# Reading an antibody interface with TatB, substitution by substitution

The target is the preprotein translocase subunit TatB from Bacillota, or possibly one domain of it, and the binder is an antibody Fv. All structures and binding outcomes here are computed predictions, not laboratory measurements.

Target sequence: MVDARGCSCPEPVIMIKKALSSKESRYEMMVDSKNALENVTRFVKGEGYDVVVTEENGEYKLVITK

Starting design, numbered sequentially along each chain: VH: EVQLVQSGAEVKKPGSSVKVSCKASGGSSIYDGTSWVRQAPGQGLEWMGAIMPGFGKTNYAQKFQGRVTITADESTSTAYMELSSLRSEDTAVYYCARLNILSFALEYWGQGTLVTVSS VL: NFMLTQPHSVSESPGKTVTISCTRSSGSIGYFDVQWYQQRPGSAPTTVIYEDDKRPSGVPDRFSGSIDSSSNSASLTISGLKTEDEADYYCQSLDLSSFTVIFGGGTKLTVL

Modelled complex:
Amino acid sequence: MVDARGCSCPEPVIMIKKALSSKESRYEMMVDSKNALENVTRFVKGEGYDVVVTEENGEYKLVITK
Amino acid sequence: EVQLVQSGAEVKKPGSSVKVSCKASGGSSIYDGTSWVRQAPGQGLEWMGAIMPGFGKTNYAQKFQGRVTITADESTSTAYMELSSLRSEDTAVYYCARLNILSFALEYWGQGTLVTVSS
Amino acid sequence: NFMLTQPHSVSESPGKTVTISCTRSSGSIGYFDVQWYQQRPGSAPTTVIYEDDKRPSGVPDRFSGSIDSSSNSASLTISGLKTEDEADYYCQSLDLSSFTVIFGGGTKLTVL
Repeated sequence: MVDARGCSCPEPVIMIKKALSSKESRYEMMVDSKNALENVTRFVKGEGYDVVVTEENGEYKLVITK
Repeated sequence: EVQLVQSGAEVKKPGSSVKVSCKASGGSSIYDGTSWVRQAPGQGLEWMGAIMPGFGKTNYAQKFQGRVTITADESTSTAYMELSSLRSEDTAVYYCARLNILSFALEYWGQGTLVTVSS
Repeated sequence: NFMLTQPHSVSESPGKTVTISCTRSSGSIGYFDVQWYQQRPGSAPTTVIYEDDKRPSGVPDRFSGSIDSSSNSASLTISGLKTEDEADYYCQSLDLSSFTVIFGGGTKLTVL
């Protein structure tokens, strides 16, 4: 779980990029803004991952899989 | 390949300002930014700040906060660094570098701009 | 912010191998990627290692980077030394908490 709530861009993208270096098949991440959601989603899809997003109360959970 | 070409050398008086330009050739992405680094004669590299237009972010080293302004013009692929209230200790070569914001690597460097501050 | 400490100078003979260390003062060296830059006299720096151990296109494979968690350091290793490798070398990382780029103090490599 990568928790990037309270982080400003580009920090969430930097955090998930670092996590992806472990080359696992599944990651979970939390963000709390649409801007962070969009930036992270764009990045991980560009890296060949799929993303499923769950939203609750302005927070977003991303499930990132390959 | 990216090339960064900086504006020419400048001689300035104490108390004035200098604005150095950095024009990039070659492609860019939202993960590209521009960092500014200076090097006083015989000294090491000193980071000044960076602009990351794809994320609407500009960060300055604490030492330069309030004196440095870094901007970018995406339509001309040019970044600018302006340093105000110049002092003799600001005499240095000023470099721009293409920043990869995912690693904070300075992947390509400009040729450097000598700024001399003397009375 | 943390500091990155490098030896002031190192020297070695042509054809031999040299290692330049870069020790992080607080927090883990593994918290963020380490880059290495080469600066020949009178020239702008160029990148020789990025993301700990990767080489940009055009950098010979005799340049390598590594991380050592036990000594909290990064290393640049140059094998098969050539006189053209004579330069200043800087390591660099990011202090993510303050969003500040940190350079090491630099190491002068002499090839004799």

Binder residues are labelled heavy or light, and all others belong to the target. At the start, heavy Phe55, Lys57 and Ile101 gather around Pro10 in a target loop. Heavy Ile30, Tyr31 and Leu102 meet the helical surface bearing Arg42 and Phe43. Heavy Phe104 and light Phe32, Leu96 and Phe99 cover the target's helical Ile14. Nearby, light Asp33 forms salt bridges with Lys17 and Lys18, and light Glu51 with Lys17. Each variant is compared with the parent sequence, the best design so far.

1. Heavy I101V shortens a CDR-H3 residue resting against Pro10. The substitution is predicted to strengthen the interaction and is carried forward. Valine still meets Pro10, so it may supply the same nonpolar contact with less crowding.

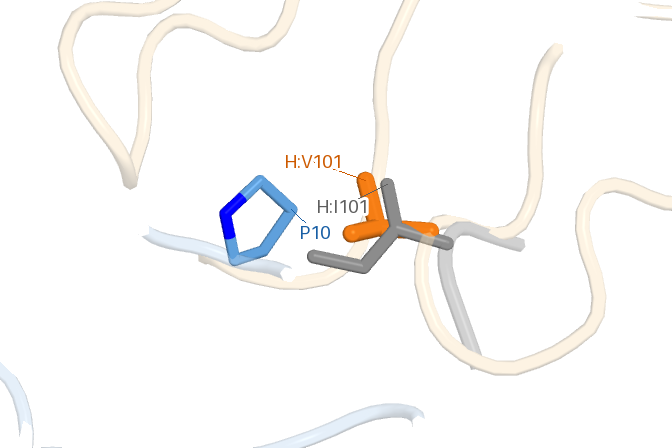
Heavy I101V beside Pro10, with the old side chain gray, the new one orange and target residues blue. These views use one predicted model apiece and draw its polar contacts as dashes; a bond that most other predictions lack is treated as absent in the text.

2. Light Y31D replaces a CDR-L1 tyrosine that grazes Lys18. Swap it in and predicted binding ends up about the same, so the parent sequence stays. Aspartate also only grazes Lys18, while heavy Phe55 picks up Cys9. The added charge is probably too peripheral to matter.

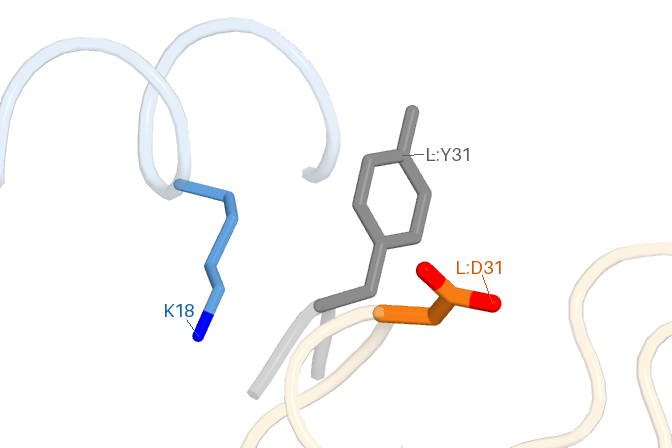
Light Y31D beside Lys18.

3. Light L94I alters a CDR-L3 residue with no consistent target contact. Relative to the parent sequence, it makes a poorer predicted binder and is dropped. Isoleucine makes no lasting contact either, but light Phe99 loses Ile14, suggesting that branching nearer the backbone disturbs the loop.

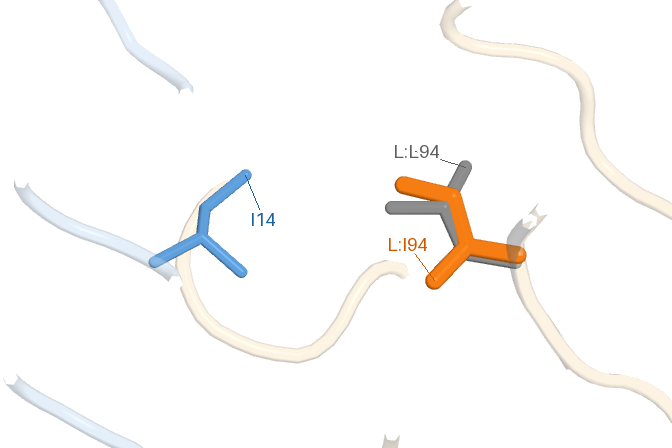
Light L94I with Ile14.

4. Light F32Q exchanges a CDR-L1 ring lying against Ile14 for a polar amide. The thing to know is that it strengthens the modelled interaction, and it is kept. Glutamine only brushes Ile14 and Lys18, while light Leu94 now settles against Ile14. Removing the ring may let that leucine approach.

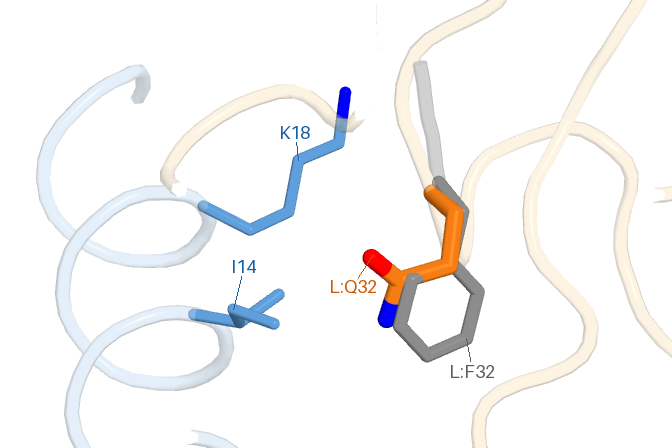
Light F32Q with Ile14 and Lys18.

5. Heavy L102Y enlarges the CDR-H3 residue nestled against Lys17 and Phe43. With it, the Fv ends up a much weaker predicted binder, so leucine stays. Tyrosine keeps those contacts and adds Val13, but heavy Val101 loses Pro10. The ring may displace the loop.

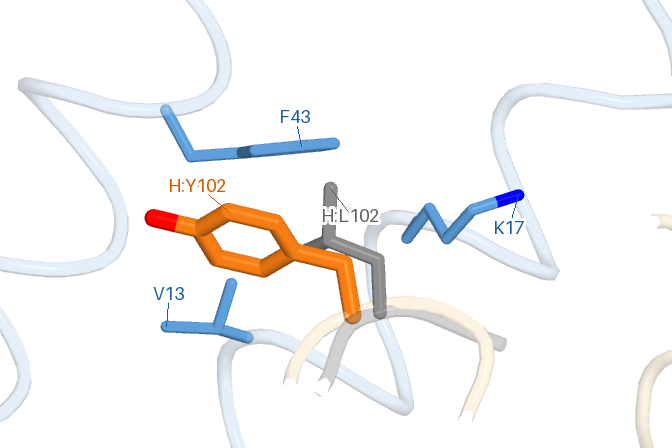
Heavy L102Y among Val13, Lys17 and Phe43.

6. Light E51Q neutralizes the CDR-L2 partner of Lys17. Compared with the parent sequence, predicted binding is far poorer, and the variant is dropped. Glutamine only skims Lys17. Heavy Ile30 gains contact with Arg42, and light Leu96 loses Met15. Since the side chain hardly changes size, the lost salt bridge is the likely cause.

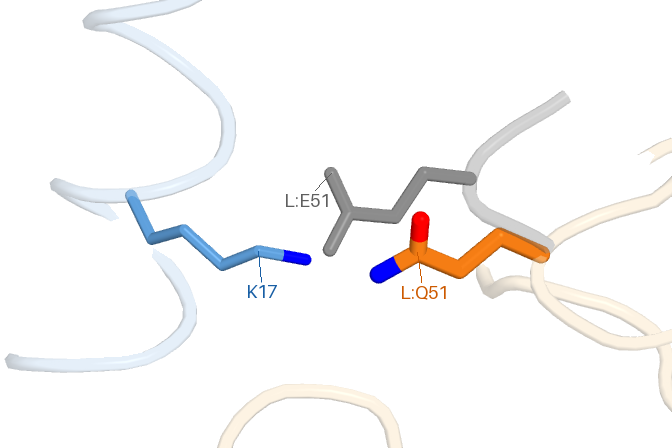
Light E51Q beside Lys17.

7. Heavy K57F+L102E changes a CDR-H2 lysine touching Pro10 and the leucine against Lys17 and Phe43. The pair greatly weakens the predicted interaction and is not kept. The complex cannot be modelled reliably, so its contacts are unknown. Burying a carboxylate near Phe43 could be costly, but neither substitution is tested alone.

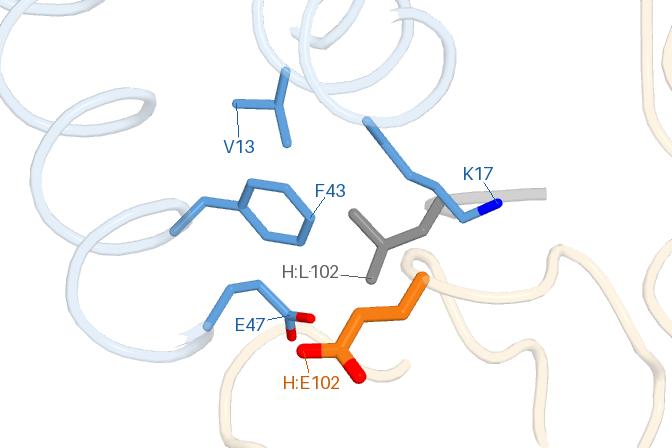
Heavy L102E with Val13, Lys17, Phe43 and Glu47.

8. Heavy F55G removes the CDR-H2 ring covering Pro10 and Asn39. Swap in glycine and expected binding ends up far weaker, so phenylalanine stays. No dependable placement on the target emerges. Lost packing surface and a floppier backbone are both plausible reasons.

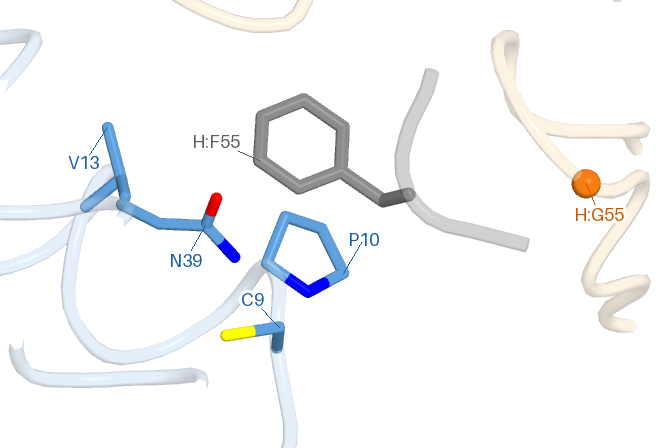
Heavy F55G laid onto the earlier design's pose, with Cys9, Pro10, Val13 and Asn39.

9. Light L94M replaces the leucine that now meets Ile14. Relative to the parent sequence, it makes a much poorer predicted binder and is set aside. Methionine scarcely reaches Ile14, heavy Phe55 loses Asn39, and heavy Lys57 loses Pro10. Together with variant 3, this suggests that leucine's particular shape helps seat the Fv.

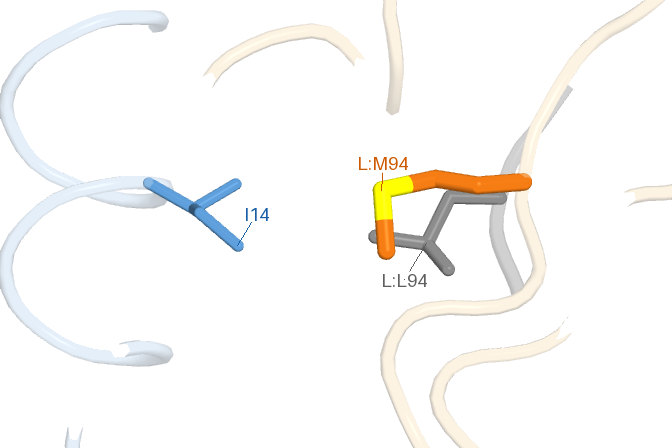
Light L94M beside Ile14.

10. Heavy I30W puts a large ring in CDR-H1, where isoleucine now only brushes Arg42. It sharply weakens the computed interaction and is dropped. Tryptophan lies against Asn39, Arg42 and Phe43, and heavy Phe55 gains Cys9 and Val13. However, heavy Lys57 loses Pro10, light Leu94 loses Ile14, and a salt bridge from light Asp52 to Lys18 breaks. Bulk at this edge may tilt the whole interface.

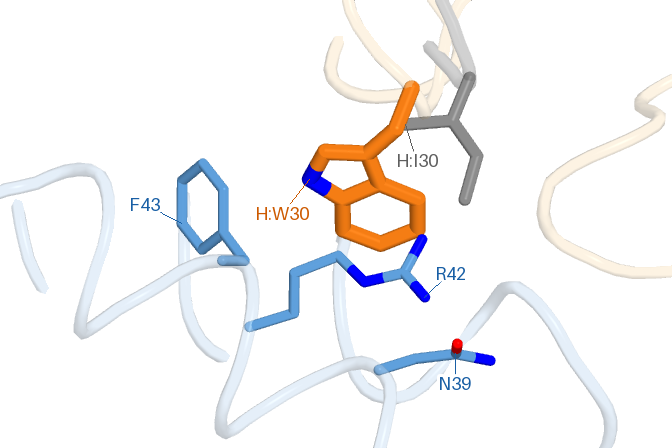
Heavy I30W with Asn39, Arg42 and Phe43.

11. Light Y31D+F99Y changes the tyrosine grazing Lys18 and a CDR-L3 ring contacting Pro10, Glu11 and Ile14. Swap in both and predicted binding ends up far weaker, so neither is kept. Light Asp31 still grazes Lys18. Light Tyr99 hydrogen-bonds to the backbone of Ser8 and Glu11 and retains Pro10 and Glu11 packing, but loses Ile14. Since Y31D was neutral in an earlier parent sequence, suspicion falls on the added hydroxyl, which may pull the ring out of place.

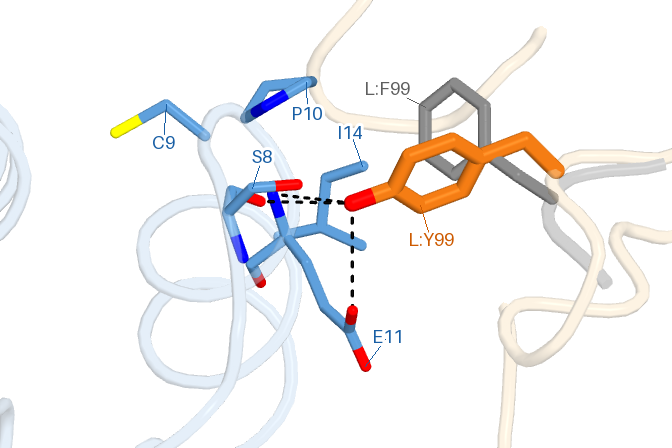
Light F99Y with Ser8, Cys9, Pro10, Glu11 and Ile14.

12. Heavy V101A + light D33K trims a Pro10 contact and reverses the charge paired with Lys17 and Lys18. Against the parent sequence, this is a far poorer predicted binder, and it is discarded. Its bound arrangement is uncertain. Repulsion among lysines is a likely cause, though the alanine may contribute.

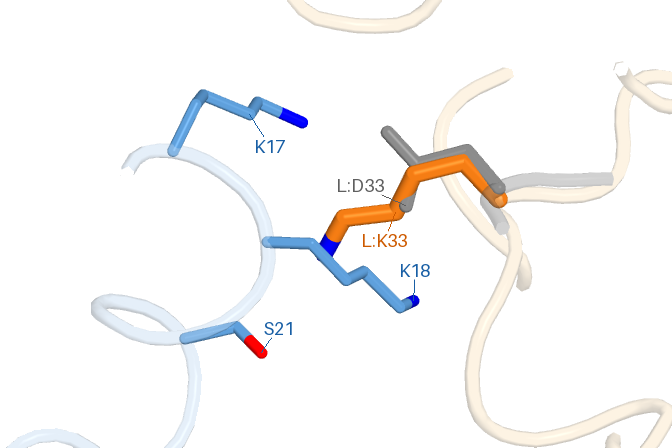
Light D33K laid onto the earlier design's pose, with Lys17, Lys18 and Ser21.

13. Heavy I30R + light Y31N replaces residues that skim Arg42 and Lys18, respectively. Together they strengthen the predicted interaction, and both enter the parent sequence. Arginine lies against Arg42 despite their like charges, while asparagine still only skims Lys18. These contacts do not clearly explain the gain, and neither substitution can take sole credit.

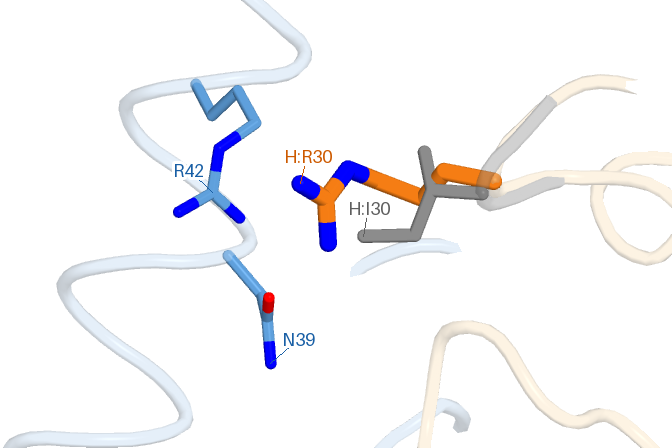
Heavy I30R with Asn39 and Arg42.

14. Heavy L102W replaces the leucine against Lys17 and Phe43 with tryptophan. The Fv ends up a much weaker binder in the prediction, so leucine stays. Tryptophan adds Pro10 and Val13, heavy Tyr31 hydrogen-bonds to Arg42, and heavy Phe55 trades Asn39 for Cys9. Heavy Arg30 loses Arg42 and heavy Val101 loses Pro10, again suggesting displacement.

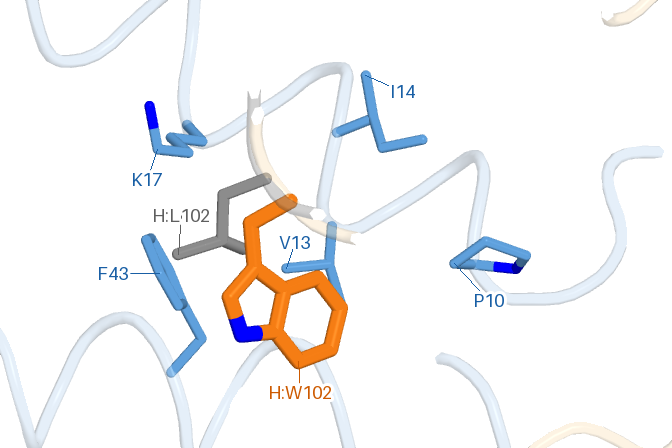
Heavy L102W among Pro10, Val13, Ile14, Lys17 and Phe43.

15. Heavy L102M offers Lys17 and Phe43 a flexible, unbranched chain in place of leucine. Relative to the parent sequence, predicted binding is far poorer, and the variant is dropped. Methionine keeps those contacts and adds Val13, which hardly explains the loss. Tyrosine and tryptophan also reach Val13, hinting that extra length fits badly.

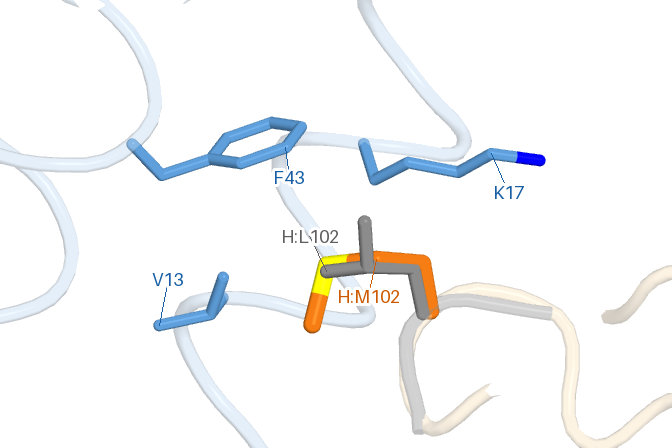
Heavy L102M among Val13, Lys17 and Phe43.

16. Heavy Y31F+F55I changes the CDR-H1 tyrosine against Phe43 and the ring over Pro10 and Asn39. The pair greatly weakens the modelled interaction and is not kept. Heavy Phe31 holds no consistent contact, and heavy Ile55 meets Cys9 and Pro10 but not Asn39. Heavy Leu102 gains Val13, while heavy Arg30 loses Arg42 and heavy Phe104 loses Ile14. Either substitution could drive this shift.

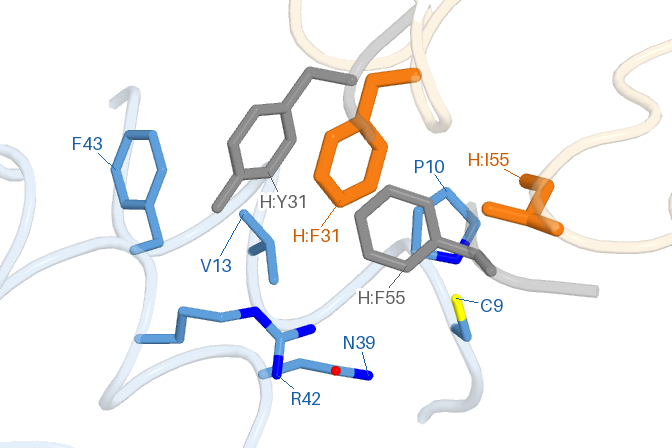
Heavy Y31F+F55I with Cys9, Pro10, Val13, Asn39, Arg42 and Phe43.

17. Light F99L shrinks the side chain contacting Pro10, Glu11 and Ile14. Swap it in and the Fv ends up a stronger predicted binder, so it is kept. Leucine retains only Pro10, so contacts alone do not explain the gain. A tight site that favors less bulk would fit both this result and variant 11.

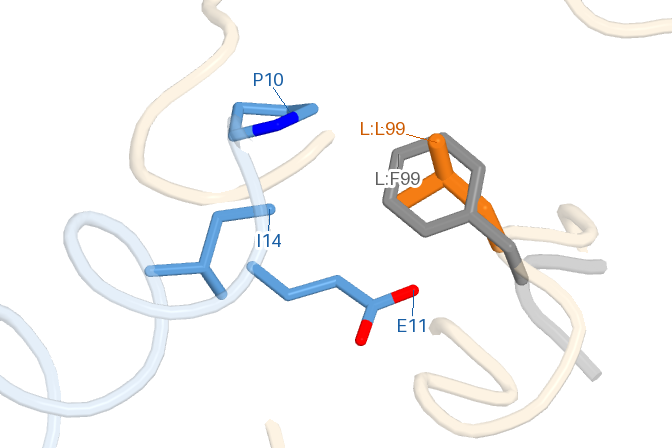
Light F99L with Pro10, Glu11 and Ile14.

The best design overall is variant 17, carrying heavy I30R+I101V and light Y31N+F32Q+F99L. It is predicted to bind far better than the start, with a confidently modelled interface.

Final sequence: VH: EVQLVQSGAEVKKPGSSVKVSCKASGGSSRYDGTSWVRQAPGQGLEWMGAIMPGFGKTNYAQKFQGRVTITADESTSTAYMELSSLRSEDTAVYYCARLNVLSFALEYWGQGTLVTVSS VL: NFMLTQPHSVSESPGKTVTISCTRSSGSIGNQDVQWYQQRPGSAPTTVIYEDDKRPSGVPDRFSGSIDSSSNSASLTISGLKTEDEADYYCQSLDLSSLTVIFGGGTKLTVL

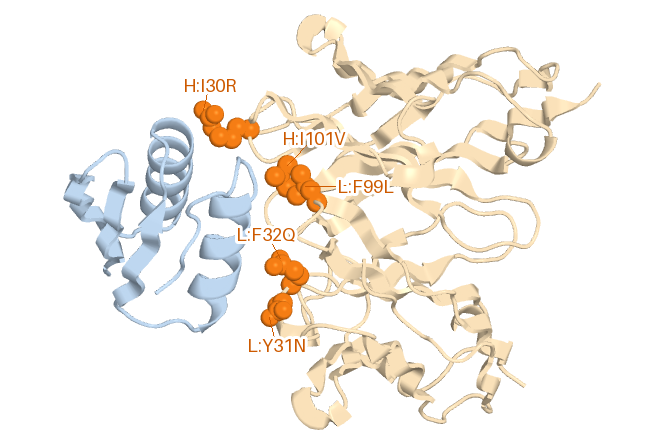
The final complex, with the target pale blue, the binder pale orange and side chains that differ from the start as orange spheres.

Against this target, the predictions favor closely fitted nonpolar side chains beside an acidic patch. Around Pro10, they favor retaining phenylalanine at heavy 55, with the smaller valine at heavy 101 and leucine at light 99. Ile14 is covered by heavy Phe104 and light Leu94 and Leu96, with glutamine preferred to phenylalanine at light 32. Lys17 and Lys18 call for carboxylates, supplied by light Asp33, Glu51 and Asp52, with the clearest evidence at light 51. Phe43 is met by heavy Tyr31 and Leu102, the latter outperforming every replacement tried. Heavy Arg30 and light Asn31 are supported only as a pair.

The predictions argue against neutralizing or reversing the acidic patch, stripping heavy 55, reshaping light 94, lengthening heavy 102 or placing tryptophan at heavy 30. Added contacts often accompany weaker predicted binding here, so judge each substitution by how the whole interface responds.